# Fitting a Nanobody to a PepSY Domain-Containing Protein

The target, a PepSY domain-containing protein from Pseudomonadota: MHKTKTLLLTGILSLFSTAAFASPVPSEIYKPIGARTVKAHHQGSGEFEYEADLPSKRISIPSLAEKVIAYARSHGFQIVESKIKHDDADLKFKRGNQELDVSIEDKGHRIEYKADLDLDNH

The starting binder, a nanobody of 118 residues: QVQLVESGGGLVQPGGSLRLSCAASGFDLRFFQMIWVRQAPGKGPEWIAYIRRGRSVIRDDSTKGRFTISRDNAKNTLYLQMTSLKPEDTALYYCARAHHLKGKIDYRGPGTQVTVSS

A model of the two together, with the target as the first chain:
Amino acid sequence: MHKTKTLLLTGILSLFSTAAFASPVPSEIYKPIGARTVKAHHQGSGEFEYEADLPSKRISIPSLAEKVIAYARSHGFQIVESKIKHDDADLKFKRGNQELDVSIEDKGHRIEYKADLDLDNH
Amino acid sequence: QVQLVESGGGLVQPGGSLRLSCAASGFDLRFFQMIWVRQAPGKGPEWIAYIRRGRSVIRDDSTKGRFTISRDNAKNTLYLQMTSLKPEDTALYYCARAHHLKGKIDYRGPGTQVTVSS
């Protein structure tokens, strides 16, 4: 029996708190059609977090990942890393010093869609 | 293929210093969140320091500033600077690449042993 320790995002992302309401989602982040927004807010330091849920089987994860890639490219992003499986996709993009991460995961009854846009504020 | 290889461990007296290195290959270190983890015999793994993608240096609060994580993007290498070492710092130290959005380790290295003893 093995215990898997999940790395938590505590620390860096929680150093700056923003107001509690949802903020407008930056145009750089692809929003899947029919997705229900769970989280949409600034994290300070130029980061924006977006999380949404989709009904299971609305779209395949590879198909959704392809739409995300095309959308990111149309906004000037280049692929840094792309891992696409039937039930999971991890996408990382760059645009100069700016970064866009997208994670798509099949949770059984829903598809979890997460994006993190990091715009360089230095 | 992704690979992480640690070095710089060894035997050191209490109060001493060590600099651990983690050489990364198969990916560009600067675009990923990286961590140092330690595991003492008979204990669970302990997350001791991490550095965000695109950031330069972070001091670890759990060691009251004794440990500092940094990276050299040109060498694609992560560092852990350890000072004022104590016997309780004795452990296997390894670096890992974290998946920021999923909160889990993607890849880890085999580790380097640090032993603090008189």
């Amino acid at each position: 029996m093995h215990k898997t320790k999940t790395l938590l995002l505590t620390g860096i992302l929680s150093l700056f708190s923003t107001a509690a309401f949802a903020s407008p989602v930056p145009s750089e982040i692809y929003k899947p059609i029919g997705a229900r927004t769970v989280k949409a807010h600034h994290q300070g330091s130029g980061e924006f977090e977006y999380e949404a849920d989709l009904p299971s089987k609305r779209i395949s994860i590879p198909s959704l990942a392809e739409k995300v890639i095309a959308y990111a490219r149309s906004h000037g992003f280049q692929i840094v890393e792309s891992k696409i499986k039937h039930d999971d996709a991890d996408l990382k993009f760059k645009r100069g010093n700016q970064e866009l991460d997208v994670s798509i995961e099949d949770k059984g009854h829903r598809i979890e869609y997460k994006a993190d846009l990091d715009l360089d504020n230095h | 293929q992704v690979q992480l290889v640690e070095s710089g461990g060894g035997l050191v007296q209490p109060g001493g210093s060590l600099r651990l290195s983690c050489a990364a290959s198969g990916f560009d270190l600067r675009f990923f969140q990286m961590i140092w983890v330690r595991q003492a015999p008979g204990k669970g793994p302990e997350w001791i320091a991490y550095i965000r993608r695109g950031r330069s240096v972070i001091r670890d609060d759990s060691t009251k500033g004794r440990f500092t994580i940094s990276r050299d993007n040109a060498k694609n290498t992560l560092y852990l600077q350890m000072t004022s070492l104590k016997p309780e710092d004795t452990a296997l130290y390894y670096c890992a690449r974290a998946h920021h959005l999923k909160g889990k380790i993607d890849y880890r290295g085999p580790g380097t042993q640090v032993t603090v003893s008189s």

The site lies mostly on the target's strands and is rich in acidic residues, including Glu47, Glu81, Asp90, Glu99, Asp101, Asp116 and Asp118. Its Val80 and the long stems of Lys92 and Lys94 add some nonpolar surface. All three binding loops of the nanobody, CDR1 to CDR3, reach this face.

Every structure and effect here comes from a predictive model rather than a measurement, so real binding may differ. Residues are numbered sequentially along each chain, without an antibody scheme. Each mutant is made from the best binder so far, the incumbent.

## Across the three loops

Q: The binder's Phe31 rests against target Val80 and Lys94, and its backbone hydrogen-bonds to Lys92. What does F31W do?

A: It is expected to help, and this mutant becomes the incumbent. The pose shifts, but Trp31 keeps the same partners. Its broader ring probably covers their nonpolar surface more fully.

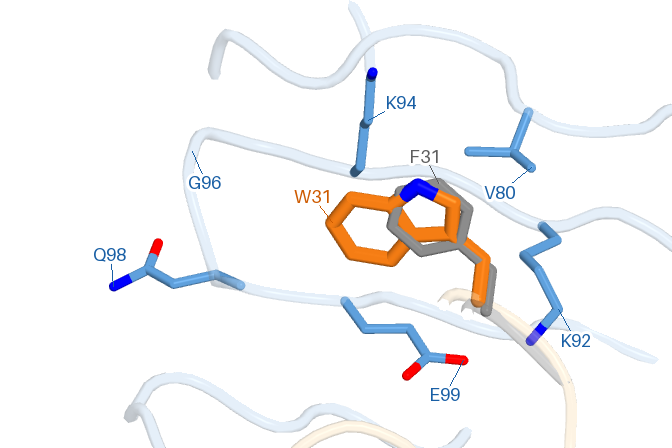
F31W, with the old side chain gray, the new one orange, and target residues including Val80, Lys92 and Lys94 blue. Dashes in these pictures mark polar contacts in a single prediction; the text counts only contacts that most of the models share.

Q: Binder Phe32 lies against target Val80, Glu81 and Lys92. Binder Arg53 forms salt bridges with target Glu99 and Asp118, and binder Arg97 with Glu81. What comes of F32H+R53K+R97H?

A: The combination is predicted to diminish binding greatly. In a shifted pose, His32 hydrogen-bonds to target Glu81, Lys53 pairs with target Asp116, and His97 finds no lasting partner. Binder Tyr107 also loses its bond to target Lys83. This mutant alone cannot apportion the blame.

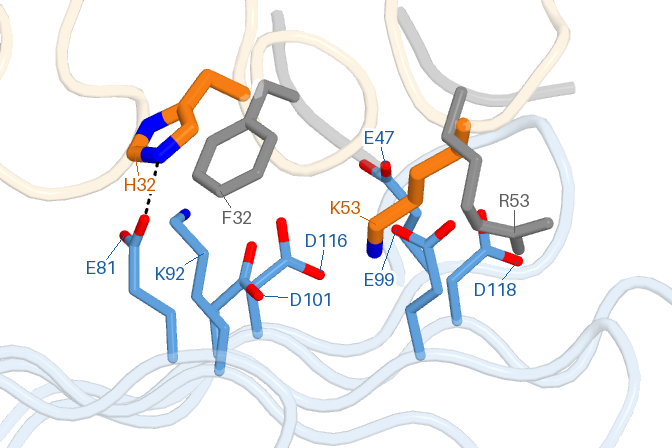
R53K and F32H near target Glu81, Lys92, Glu99, Asp116 and Asp118.

Q: In CDR3, binder Leu101 nestles among target Asp101, Val102, Ser103 and Lys114, with a backbone hydrogen bond to that lysine. How does L101Y fare?

A: It is expected to hurt badly. The model can no longer place the binder reliably, which suggests that a long, rigid ring does not fit where leucine sits.

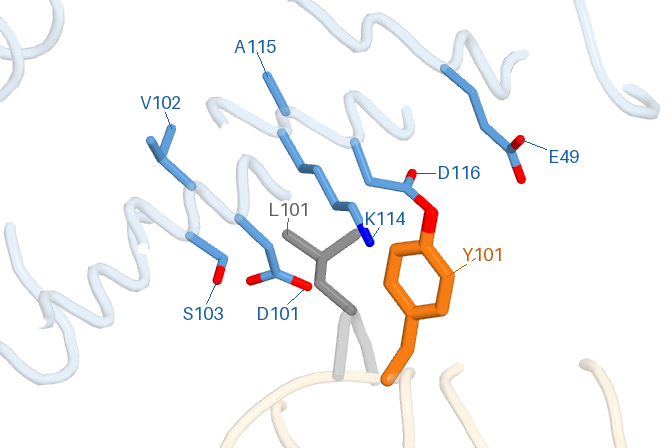
L101Y beside target Asp101, Val102, Ser103 and Lys114.

Q: What about F32H alone, changing only the ring that lies on target Val80, Glu81 and Lys92?

A: Binding is predicted to diminish. His32 still touches target Lys92 and hydrogen-bonds to Glu81, but leaves Val80, while binder Arg97 loses its salt bridge to Glu81. The new polar bond apparently cannot repay those losses.

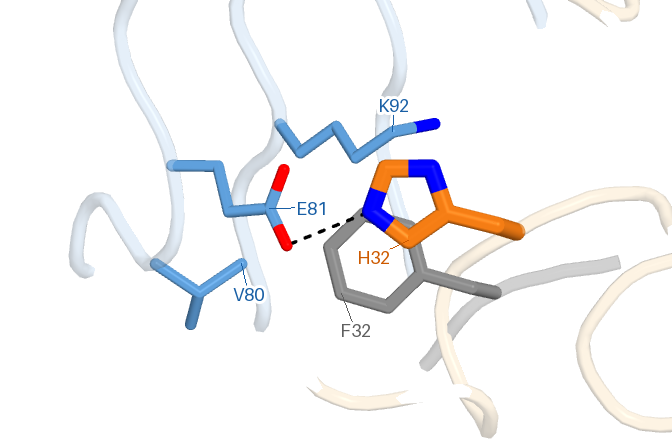
F32H with target Val80, Glu81 and Lys92.

Q: Binder Arg97 pairs with target Glu81, yet also sits near the positive charge of target Lys83. What follows from R97T?

A: A large loss of binding is predicted, and no dependable pose emerges. Threonine is short and neutral, so the likely lesson is that reaching the glutamate matters more than relieving repulsion from the lysine.

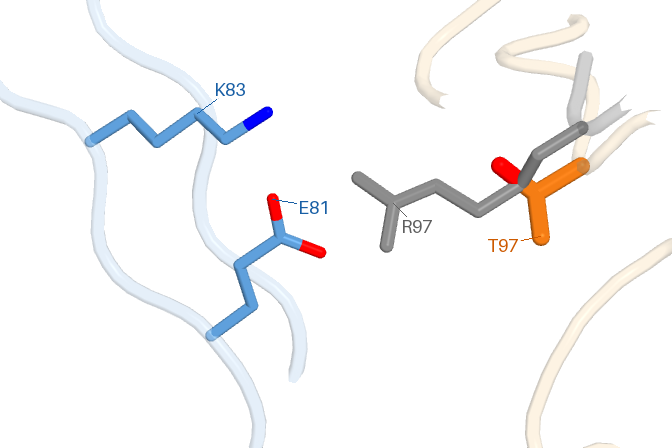
R97T with target Glu81 and Lys83.

## CDR2 near target Ser45 and Glu47

Q: Binder Arg52 makes a salt bridge with target Glu47. What is the effect of R52N?

A: This mutation is expected to hurt. Asn52 holds no consistent contact, presumably because it lacks both the length and the charge to engage this acidic surface.

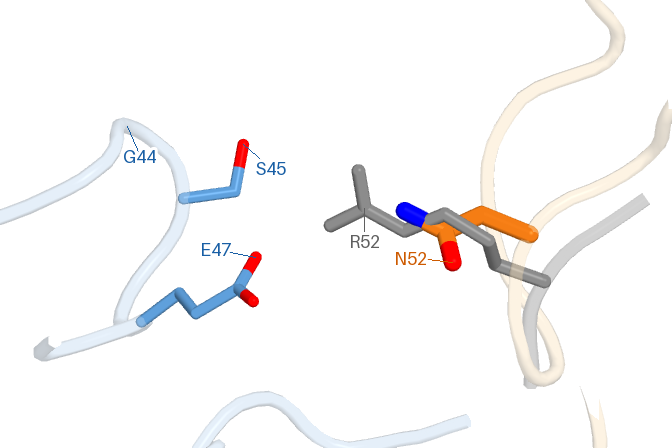
R52N near target Gly44, Ser45 and Glu47.

Q: In the incumbent, binder Arg55 has no stable partner on the target. What happens with R55Y?

A: It is predicted to boost binding and is carried forward. Tyr55 hydrogen-bonds to target Ser45, and the pose moves. Binder Arg52 gains salt bridges to target Glu99 and Asp101, while binder Arg53 settles against Asp118. The benefit may owe as much to these neighbours as to the tyrosine's own bond.

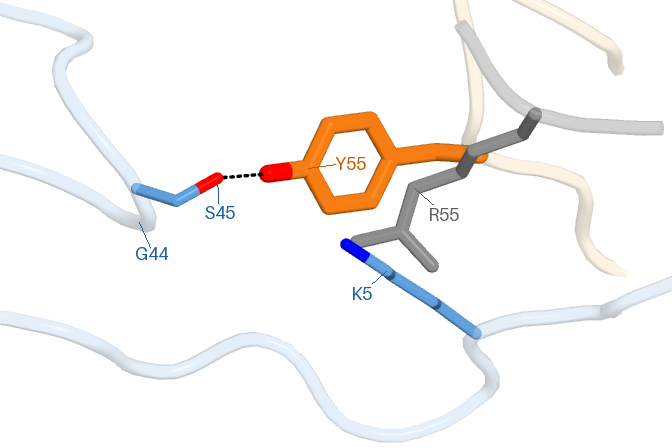
R55Y near target Gly44 and Ser45, with the old binder laid onto the new pose.

## Around target Asp90 and Lys92

Q: Binder His99, in CDR3, leans on target Asp90 and hydrogen-bonds to it. Where does H99N lead?

A: The mutation is expected to help, and joins F31W+R55Y in the incumbent. Asn99 keeps the hydrogen bond without the packing. As the pose adjusts, binder Lys102 reaches target Glu105 and the backbone of Ala89. A smaller polar side chain may let the loop seat better.

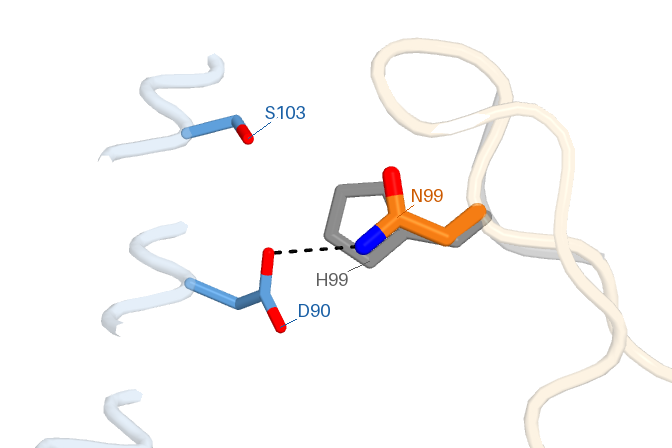
H99N with target Asp90 and Ser103.

Q: Binder Phe32 touches target Val80, Glu81 and the positively charged Lys92. What if F32E puts an acid there?

A: Predicted binding diminishes sharply. Glu32 does pair with target Lys92, but lies near the like charge of target Glu99. The binder shifts, and its Trp31 loses both the Val80 contact and the backbone bond to Lys92. The phenyl ring seems to support its neighbour's grip too.

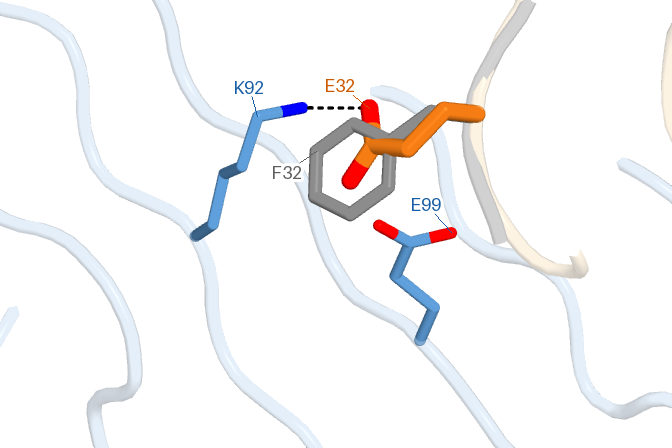
F32E with target Lys92 and Glu99, the old binder superimposed on the new pose.

## Along CDR2

Q: Binder Ser56 makes no regular contact with the target. What does S56A change?

A: Predicted binding stays about level, so the incumbent remains. Ala56 has no partner either, which may explain the indifference. Nearby, binder Tyr55 gains contact with target Ser45, while binder Arg52 loses its bridge to Asp101.

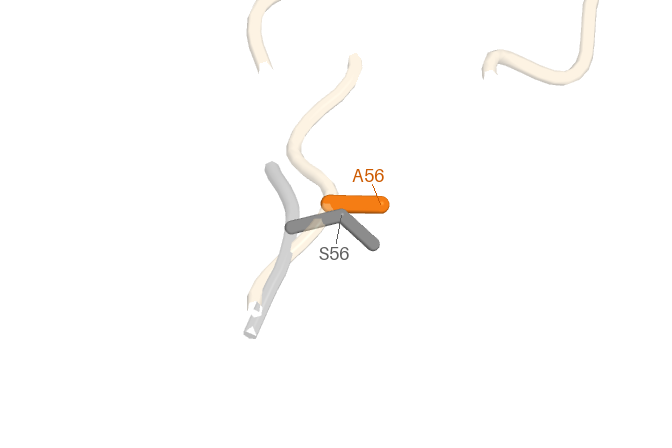
S56A, with no target residue close enough to draw.

Q: Binder Arg53 bridges to target Glu99 and Asp118, touches His122 and bonds to the backbone of Asn97. How does R53Y compare?

A: It is expected neither to help nor to hurt, and is set aside. Tyr53 lies against target Glu47, Glu99 and Asp118 and hydrogen-bonds to Asp101. Binder Tyr55 picks up target Glu47, while binder Arg52 lets go of Asp101. New packing and hydrogen bonds appear to balance the lost salt bridges.

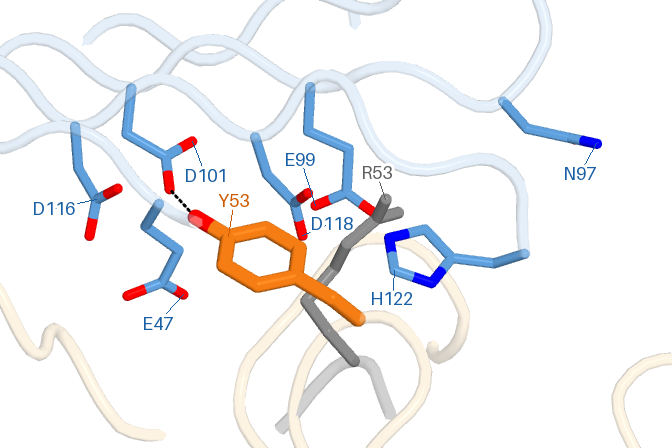
R53Y among target Glu47, Glu99, Asp101 and Asp118.

## CDR1 and CDR3 on the strands

Q: Besides Val80 and Lys92, the target offers binder Phe32 an acidic partner, Glu81. What results from F32R?

A: It is expected to hurt severely. Arg32 forms a salt bridge with target Glu81, but gives up Val80 and brings positive charge close to Lys92. Binder Trp31 again loses its backbone bond. With both charges present in this patch, either sign probably meets repulsion along with attraction.

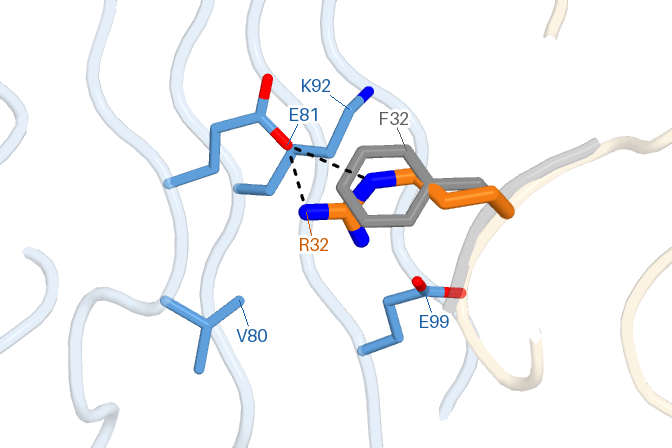
F32R beside target Val80, Glu81, Lys92 and Glu99.

Q: Binder Lys102 pairs with target Asp88 and Asp90 and also contacts Ala89, Ser103 and Glu105. What does K102R bring?

A: Little change in binding is predicted, and lysine stays. Arg102 bridges to target Asp90 and Glu105 and bonds to the backbones of Ala89 and Ile104. This acidic cluster seems to accept either long, positive side chain.

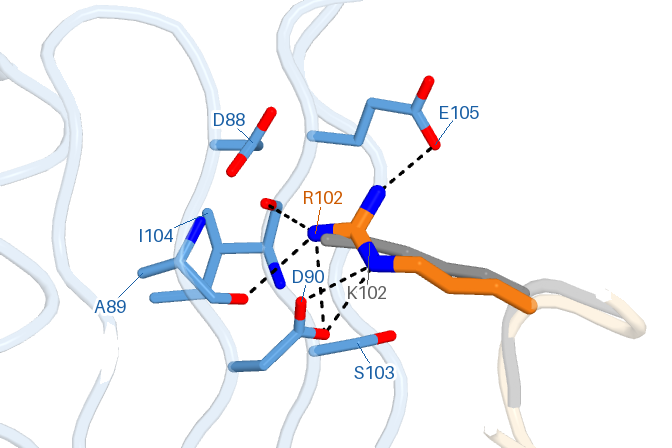
K102R among target Asp88, Ala89, Asp90, Ile104 and Glu105.

Q: Binder Leu101 sits against target Asp101, Val102, Ser103 and Lys114. How does the site respond to L101R?

A: The mutation is predicted to diminish binding steeply. Arg101 gains salt bridges to target Asp90 and Asp101, but approaches the positive Lys92 and loses Val102. The pose shifts, and binder Arg52, Arg53 and His100 each shed a contact. Taken with L101Y, this suggests that a compact nonpolar fit counts for more than added polar bonds.

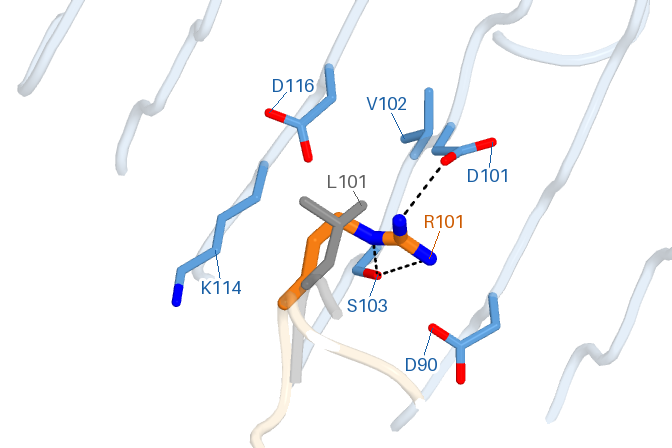
L101R near target Asp90, Asp101, Ser103 and Lys114, with the old binder overlaid on the new pose.

Q: Binder Asn99 hydrogen-bonds to target Asp90. What happens with N99P?

A: Proline is expected to hurt a great deal, leaving the binder's placement uncertain. It cannot donate a hydrogen bond, and it restricts the backbone. Either could unsettle CDR3.

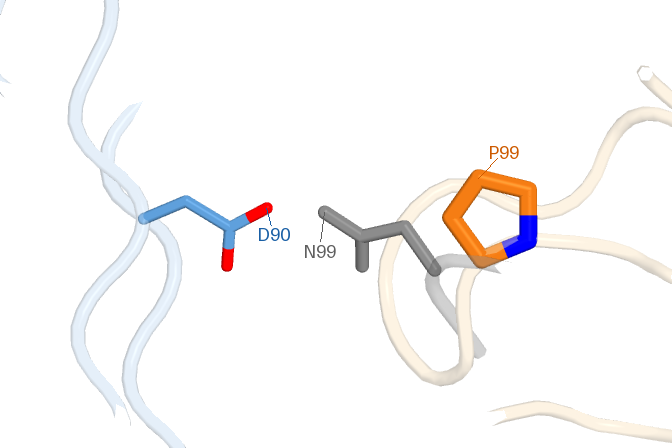
N99P beside target Asp90.

## CDR1 and CDR2 around target Glu99

Q: Binder Arg53 reaches target Asn97, Glu99, Asp118 and His122. What if R53S shortens it?

A: Expected binding is roughly unchanged, and the incumbent stands. Ser53 hydrogen-bonds to target Glu99. In an altered pose, binder Arg52 trades target Asp101 and Asp116 for Asp118. Having so many acids nearby may allow several comparable arrangements.

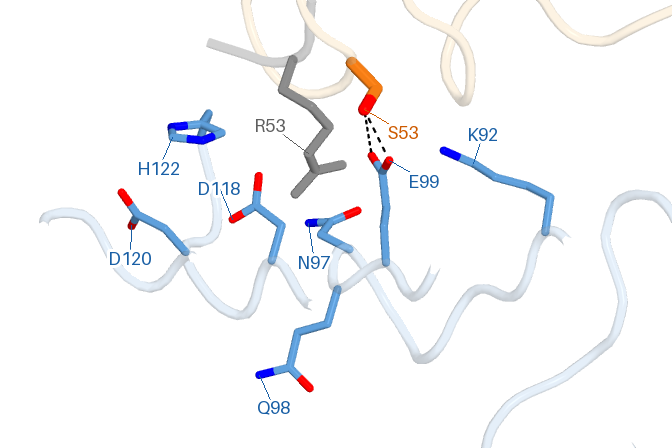
R53S near target Asn97, Glu99, Asp118 and His122.

Q: Binder Phe32 spans target Val80, Glu81 and Lys92. How does F32V, smaller but still nonpolar, perform?

A: Binding is predicted to diminish greatly. Val32 only grazes target Lys92, the pose changes, and binder Trp31 comes away from target Val80. Nonpolar character alone seems insufficient without the ring's size and shape.

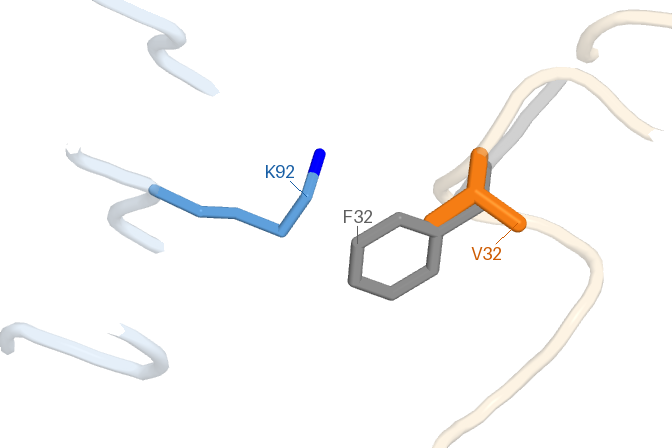
F32V with target Lys92, the old binder laid onto the new pose.

Q: Binder Arg53 pairs with target Glu99 and Asp118, binder Tyr55 now just brushes Glu47, and binder Ser56 has no partner. What comes of R53Y+Y55R+S56A?

A: Together they are predicted to boost binding, and this mutant becomes the incumbent. In a shifted pose, Tyr53 lies across target Glu47, Glu99, Asp116 and Asp118 and hydrogen-bonds to Asp101 and Asp116. The restored Arg55 bridges to target Asp118 and bonds to the backbone of Ser45, although binder Arg52 loses salt bridges. R53Y and S56A were each neutral alone, and arginine at 55 earlier trailed tyrosine, so the gain probably depends on the combination.

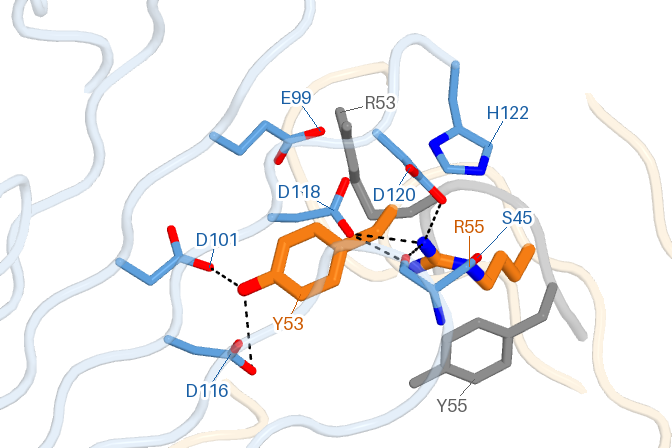
R53Y and Y55R among target Ser45, Glu99, Asp101, Asp116 and Asp118.

## The whole interface

The best design overall carries F31W+R53Y+S56A+H99N, with position 55 back at its original arginine. It is predicted to bind far better than the start, and its interface is modelled with confidence.

Its sequence: QVQLVESGGGLVQPGGSLRLSCAASGFDLRWFQMIWVRQAPGKGPEWIAYIRYGRAVIRDDSTKGRFTISRDNAKNTLYLQMTSLKPEDTALYYCARANHLKGKIDYRGPGTQVTVSS

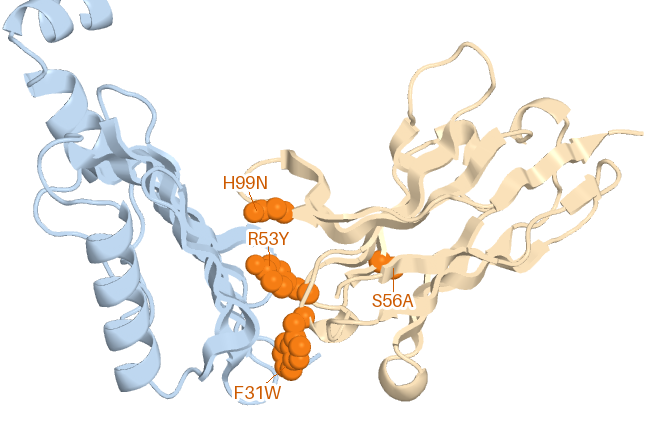
The final complex, with the target pale blue, the binder pale orange, and side chains that differ from the start as orange spheres.

In CDR1, the predictions favor two aromatic rings over the target's Val80 and neighbouring lysine stems: tryptophan at binder position 31 and phenylalanine at 32. Every replacement tried at 32, whether polar, charged or smaller, is expected to hurt.

In CDR3, they favor arginine at 97 for target Glu81, a small hydrogen-bonding asparagine at 99 for target Asp90, and leucine at 101 against the strands. Either lysine or arginine serves at 102, facing the acids around target Asp90.

CDR2 is more adaptable, and its positions are best judged together. Arginine is preferred to asparagine at 52, while 53 accepts arginine, tyrosine or serine. The favored arrangement combines binder Tyr53 across the acidic patch, Arg55 reaching target Asp118, and Ala56.

The predictions argue against threonine at binder position 97, proline at 99 and bulkier residues at 101. They also argue against adding charge simply because the target is charged: at binder positions 32 and 101, a well-fitted nonpolar side chain is expected to do far better than one that makes new salt bridges.